# Designing a minibinder against a fumarate lyase domain

The target is a fumarate lyase N-terminal domain-containing protein from Bacillota.

Target sequence: MMKNQQRNVRIETDSIGPVEVNADVWWGAQTERSRRNFTTGEKMPLVIIKALLQVKKTAAQANAELGELAENKSLAIIAAIERLNELSDEQLRVHFPLVVYQTGSGTQTNMNVNEVITYLANNKNPLLAISPNDDVNKGQSSNDVFPTAMNIAALQAINKVEEACKYMIQVLEEKRKSTGIL

Starting binder: SLYDKLTDSEKELYRAFLEKLKDAYERGIDREIIDNIKASAKRMMDSGNRVGLIAMMNLVLAA

The two are predicted to dock like this:
Amino acid sequence: MMKNQQRNVRIETDSIGPVEVNADVWWGAQTERSRRNFTTGEKMPLVIIKALLQVKKTAAQANAELGELAENKSLAIIAAIERLNELSDEQLRVHFPLVVYQTGSGTQTNMNVNEVITYLANNKNPLLAISPNDDVNKGQSSNDVFPTAMNIAALQAINKVEEACKYMIQVLEEKRKSTGIL
Amino acid sequence: SLYDKLTDSEKELYRAFLEKLKDAYERGIDREIIDNIKASAKRMMDSGNRVGLIAMMNLVLAA
Repeated sequence: MMKNQQRNVRIETDSIGPVEVNADVWWGAQTERSRRNFTTGEKMPLVIIKALLQVKKTAAQANAELGELAENKSLAIIAAIERLNELSDEQLRVHFPLVVYQTGSGTQTNMNVNEVITYLANNKNPLLAISPNDDVNKGQSSNDVFPTAMNIAALQAINKVEEACKYMIQVLEEKRKSTGIL
Repeated sequence: SLYDKLTDSEKELYRAFLEKLKDAYERGIDREIIDNIKASAKRMMDSGNRVGLIAMMNLVLAA
């Protein structure tokens, strides 16, 4: 009987009840249920996960400025996001297991992000009792945040291509000047 | 409307956000992306989602 298999889980709870989650990952009950239900296809692109993290950080800042979220909760959420931003892509993937083909407009992925942020924030500061719905997702309306994250990711990618093109033009102009005898 | 309830600072942020989108359009950024961002801002404005609007505008301005 393998002792490590029996002790490498934690219990996460949602409105449906308890569910076992691998102790080495940072998601919660909703993501675990979704992970078990949606197993086919490609994983959600990390560029979308990273865009959602930006949305969550900016929302936490705005909520604190507007007095909708306590400053200490906002700082803990932001610190958790900054820790996620420091991970390699391989490390980040471990905590975001969901596939592209899921119900709704990315609702399961939004909950995955909320739960991972919540886990990190509460693990560091347990007395804050951060909620993935009431705190991390606060002020993110019934409108789908997933389309917003997709549009932000697209805009950032286009801006990066534009900057690379501008740099390439500059290098080519400098090279042309240095060979101007031609 | 939510616009009428925004502070002067928030109205300045909104004007800067619109100018950023206009500049992106003039630089040849895909119109569909710009239109989707505008539609999201309008939806948040119409629904009274102040936090969502401010968060998105700051993120766009930072991009």

All structures and binding outcomes here were computed, not measured.

## Trial 1

Together, Arg27→His, Ile33→Met, Arg50→Gln and Ile54→Met left a far weaker predicted binder than the starting design, our first baseline. Binder Arg27 had formed a salt bridge with target Glu162 and a hydrogen bond with Asn159. Ile33 had rested against target Ala154, and Arg50 and Ile54 against Leu66. The variant could not be placed reliably, and no single substitution could be blamed.

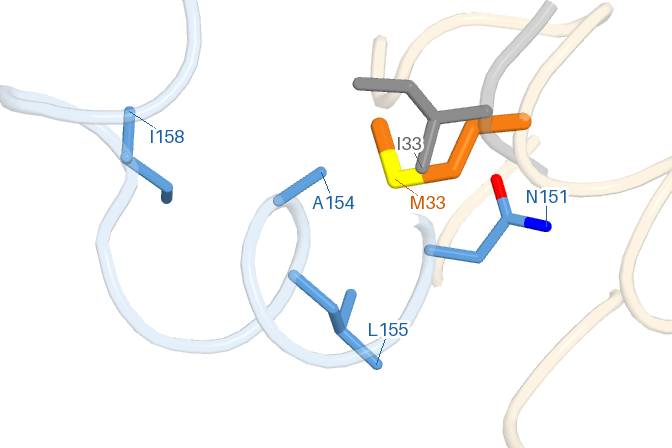
Ile33→Met beside target Asn151, Ala154, Leu155 and Ile158, with the old side chain gray, the new one orange and the target blue. Only one of the repeated predictions is pictured each time, with dashes for its possible hydrogen bonds; only those that persist from model to model count as bonds in the text.

## Trial 2

With Ile37→Val, Asn49→Gln, Arg50→Lys and Val51→Gln, the binder's modelled hold was much weaker. In the baseline, Ile37 met target Asn151, Asn49 grazed Gly139, and Arg50 and Val51 lay against Leu66. No dependable binding position emerged. Disturbing the cover over hydrophobic Leu66 may have contributed.

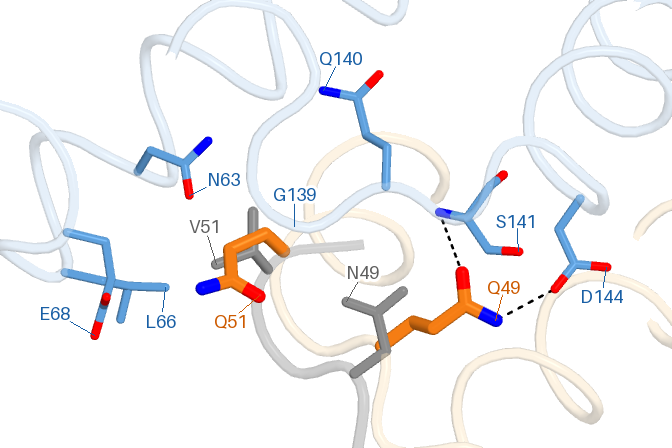
Val51→Gln and Asn49→Gln near target Asn63, Leu66, Gly139 and Asp144.

## Trial 3

With Met56→His, binding was expected to increase greatly over the baseline. On the binder's third helix, histidine sat against target Thr148, as methionine had. Binder Val51 picked up target Ala62, while the binder's last residue, Ala63, loosened from Leu155. A compact, polar ring may suit threonine's hydroxyl better, though these contacts hardly explain so large a gain. His56 was carried forward.

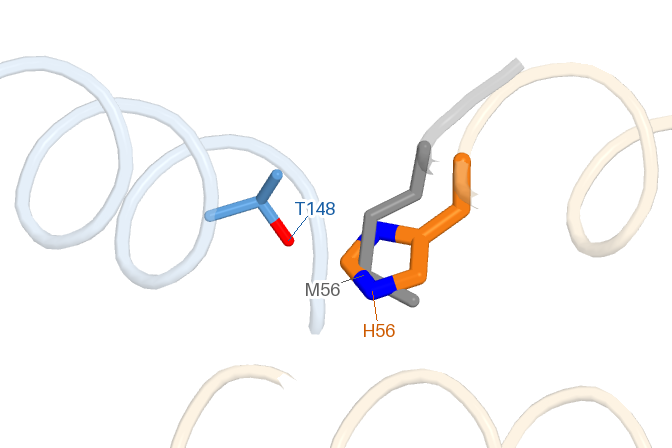
Met56→His beside target Thr148.

## Trial 4

Ser40→Asn came out far behind the baseline in the predictions. This second-helix serine had brushed target Asp144 and Thr148, and asparagine only skimmed Pro147, Thr148 and Asn151. Despite new contacts elsewhere, binder Arg27 lost its hydrogen bond to target Asn159, and Ile29 left Ile158. The larger side chain may have nudged the binder out of register.

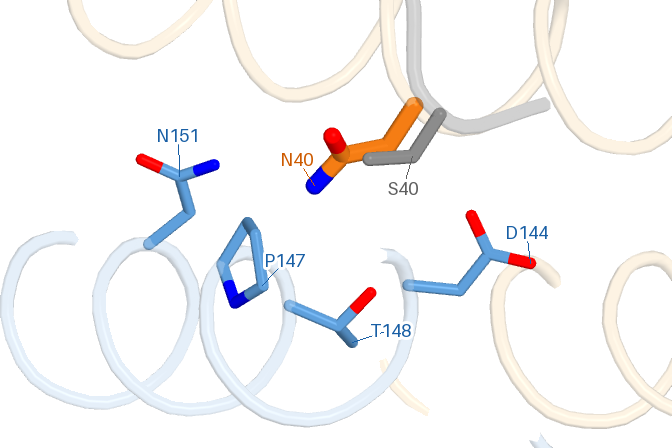
Ser40→Asn near target Asp144, Pro147, Thr148 and Asn151.

## Trial 5

Versus the baseline, Ile33→Ser was probably a much weaker binder. Isoleucine had extended from the second helix onto target Ala154, whereas the serine variant had no trustworthy placement. A small, polar side chain likely could not cover this largely hydrophobic patch.

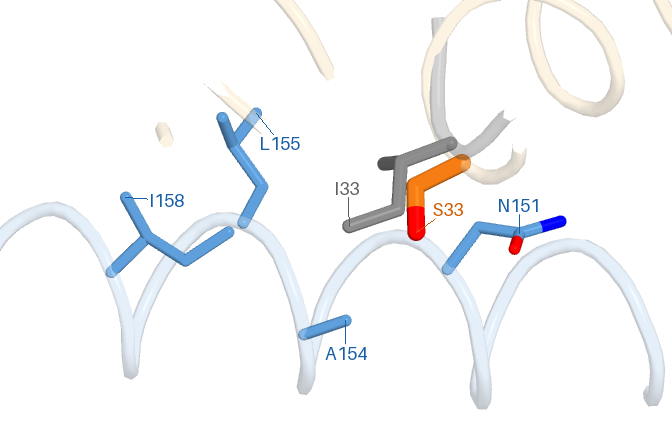
Ile33→Ser near target Asn151, Ala154, Leu155 and Ile158.

## Trial 6

The predicted affinity of Arg27→Lys trailed the baseline's. From the first helix, arginine had reached target Asn159 and Glu162, but lysine held neither consistently. Positive charge alone seemed insufficient, perhaps because arginine's longer reach and broad guanidinium group were needed.

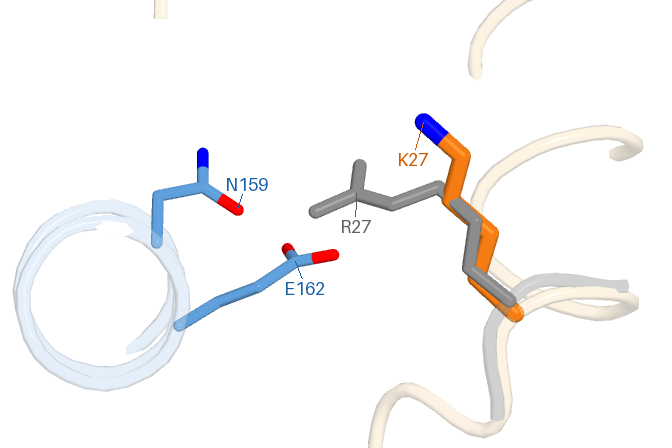
Arg27→Lys with target Asn159 and Glu162.

## Trial 7

Glu10→Asp, Asn49→Val, Arg50→Trp and Ala55→Lys left a far weaker predicted binder. Glu10 and Arg50 had bordered target Leu66, Asn49 had hydrogen-bonded to the backbone of Gly139, and Ala55 had nestled against Thr58 and Ala59. The variant's position was uncertain. Valine's side chain cannot hydrogen-bond, and lysine may have crowded alanine's spot, but neither was tested alone.

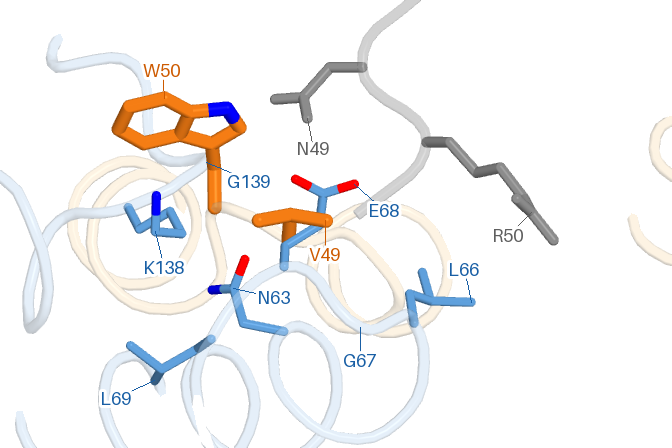
Asn49→Val and Arg50→Trp, overlaid on the baseline's pose, near target Asn63, Leu66, Lys138 and Gly139.

## Trial 8

In the variant with Glu10→Asp, Arg27→Gln, Ile33→Tyr and Leu59→Met, the computed hold was much weaker. Binder Leu59 had sat among target Gln54, Val55, Thr58 and Ile152, and no convincing complex formed this time. Neutral glutamine could not preserve the salt bridge to target Glu162, and tyrosine may have been too bulky beside Ala154, though the cause remained unresolved.

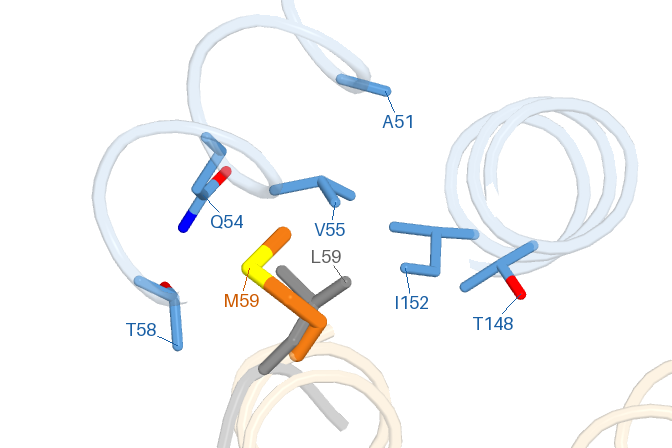
Leu59→Met among target Gln54, Val55, Thr58 and Ile152.

## Trial 9

With Arg43→Tyr, binding was expected to fall far below the baseline. This second-helix arginine had formed a salt bridge with target Asp144, and the variant could not be positioned with confidence. An uncharged ring was presumably a poor partner for the carboxylate.

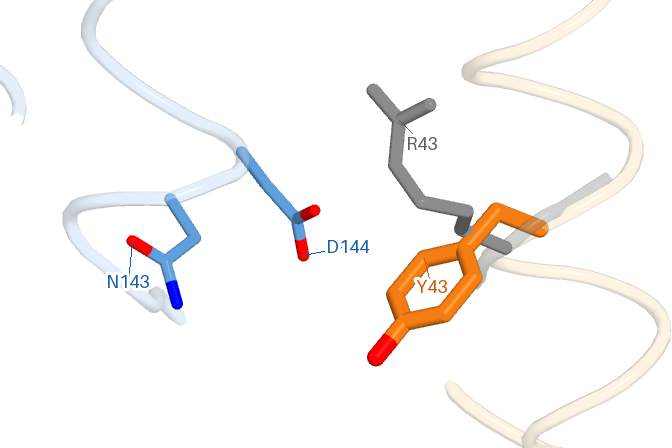
Arg43→Tyr near target Asn143 and Asp144.

## Trial 10

Glu10→Ile came out behind the baseline in the modelling. On the first helix, glutamate had only grazed target Leu66, and isoleucine found no lasting partner. Binder His56 gained a hydrogen bond to target Thr148, but Asn49 lost its bond to Gly139, and Val51 slipped off Ala62 and Leu66. The cost therefore appeared indirect.

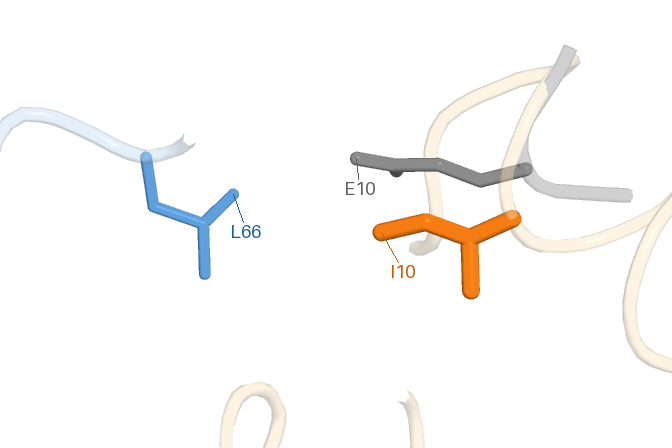
Glu10→Ile near target Leu66.

## Trial 11

Versus the baseline, the combination of Asn36→Tyr, Ser40→Ala, Gly52→Asn and Leu59→Gly was probably far weaker. The binder shifted, with Tyr36 lying against target Pro147 and Asn151 and Asn52 hydrogen-bonding to Asp144. Ala40 made no consistent contact, and Gly59 only skimmed target Gln54 and Ile152. Emptying leucine's niche, and placing flexible glycine in a helix, may have outweighed the additions.

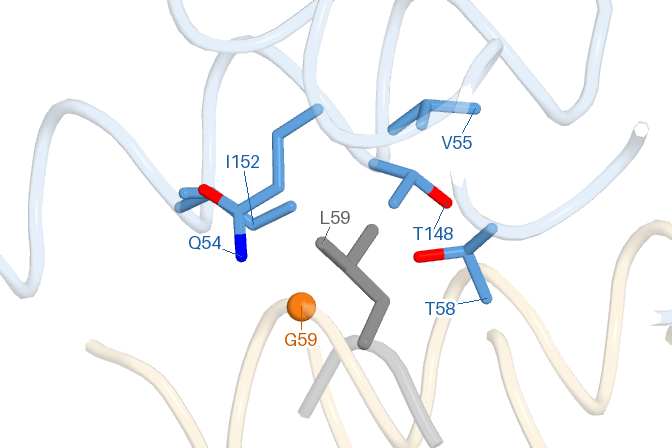
Leu59→Gly among target Gln54, Val55, Thr58 and Ile152.

## Trial 12

The predicted affinity with Ile37→Asn, Met44→His, Leu59→Asn and Ala63→Met roughly equalled the baseline's. Binder Asn37 added a hydrogen bond to the backbone of target Asn151, and His44 traded methionine's contact with Asp144 for a bond to Thr148. Asn59 stayed in leucine's niche and bonded to target Thr58, while Met63 lay across Ile152, Leu155 and Gln156. Lost hydrogen bonds to target Asn159 and Gly139 may have offset these gains. The baseline stood.

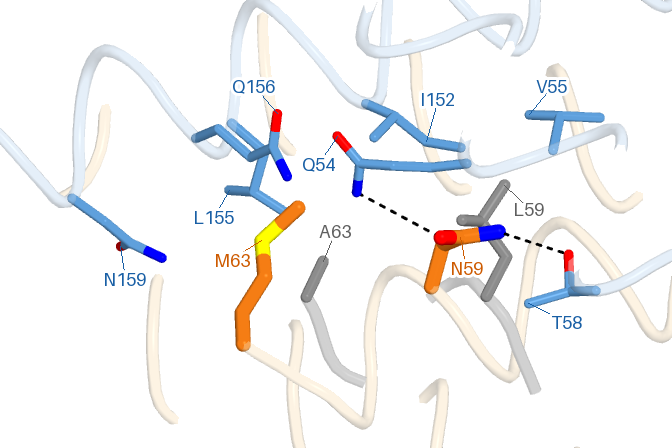
Leu59→Asn and Ala63→Met near target Gln54, Thr58, Ile152, Leu155 and Gln156.

## Trial 13

Asn36→Ser left a stronger predicted binder. On the second helix, asparagine had merely brushed target Asn151, whereas serine hydrogen-bonded to it. Binder Ser40 also bonded to target Asp144, although Ile33 left Ala154. The shorter side chain probably placed its polar group better. Ser36 joined the baseline.

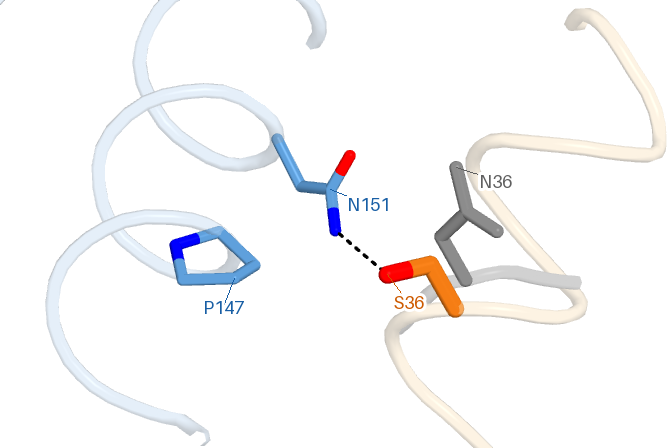
Asn36→Ser beside target Pro147 and Asn151.

## Trial 14

With Ile33→Leu, Val51→Thr, Gly52→Met and Ala63→Asn, the modelled hold was stronger. Binder Leu33 kept contact with target Asn151 and added Ala154 and Leu155. Thr51 gave up valine's contact with Leu66 but hydrogen-bonded to target Asn63. Where glycine had offered almost nothing, Met52 spread over target Val55, Gln140, Asp144 and Val145. The binder's own Asn63 bonded to target Gln156 and kept the backbone bond to Asn159.

Elsewhere, binder Asn49 switched from target Gly139 to Asp144, Arg43 bonded to the backbone of Asn143, and His56 to Thr148, while Arg27 and Ser40 lost their hydrogen bonds to Asn159 and Asp144. Fuller packing and better polar pairing plausibly both helped, but no substitution was isolated. All four were kept.

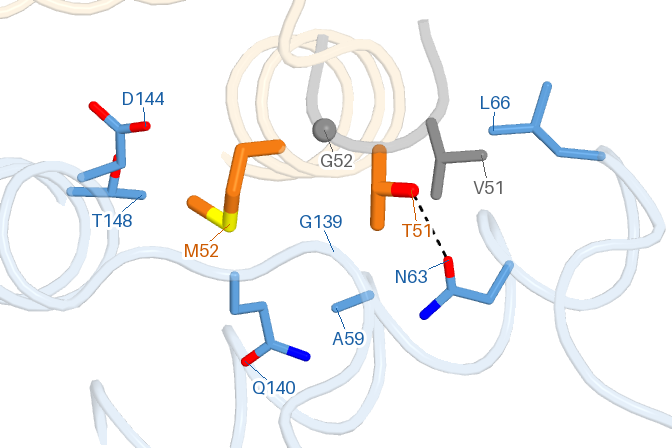
Val51→Thr and Gly52→Met near target Ala59, Asn63, Gly139, Gln140 and Asp144.

## Trial 15

With Ser9→Lys, binding was expected to stay about level with the baseline. Neither side chain at this first-helix position engaged the target consistently, so the added charge apparently had no partner. Serine stayed.

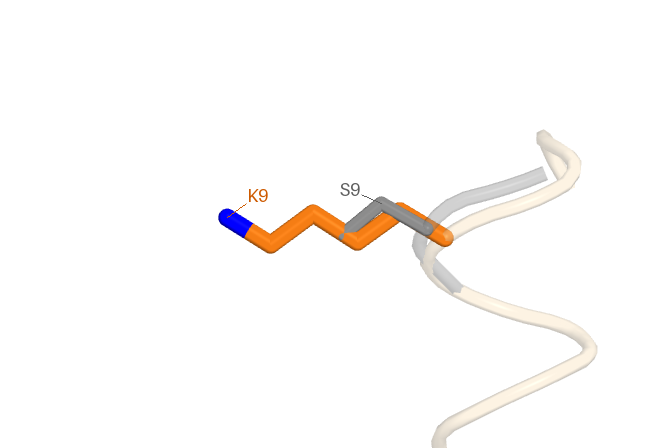
Ser9→Lys, with no target residue close enough to draw.

## What this target wants

The best design came from trial 14. It carried Ile33→Leu, Asn36→Ser, Val51→Thr, Gly52→Met, Met56→His and Ala63→Asn, and was predicted to bind far better than the start, with a confidently modelled interface.

Final binder: SLYDKLTDSEKELYRAFLEKLKDAYERGIDRELIDSIKASAKRMMDSGNRTMLIAHMNLVLAN

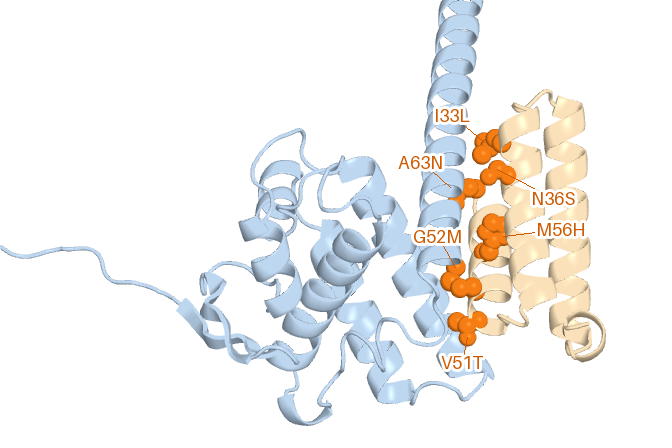
The final complex, with the target pale blue, the binder pale orange and substituted side chains as orange spheres.

The predictions favored binder arginines at 27 and 43, facing target Glu162 and Asp144, histidine at 56 against Thr148, and serine at 36 for Asn151. Single substitutions supported each choice.

They also favored a branched hydrophobic residue at binder position 33, over target Ala154 and Leu155. Met52 as a space filler, and Thr51 and Asn63 as hydrogen-bonding partners, were supported only as a group with Leu33. The binder's Ile29, Ile37, Arg50, Ile54, Ala55 and Leu59 supplied further packing, although asparagine at 37 and 59 was tolerated in one combination.

The predictions argued against lysine at binder position 27, tyrosine at 43, serine at 33, asparagine at 40 and isoleucine at 10, and warranted caution about glycine at 59. Overall, they favored preserving both salt bridges and covering the hydrophobic patches, with compact polar side chains facing the target's own.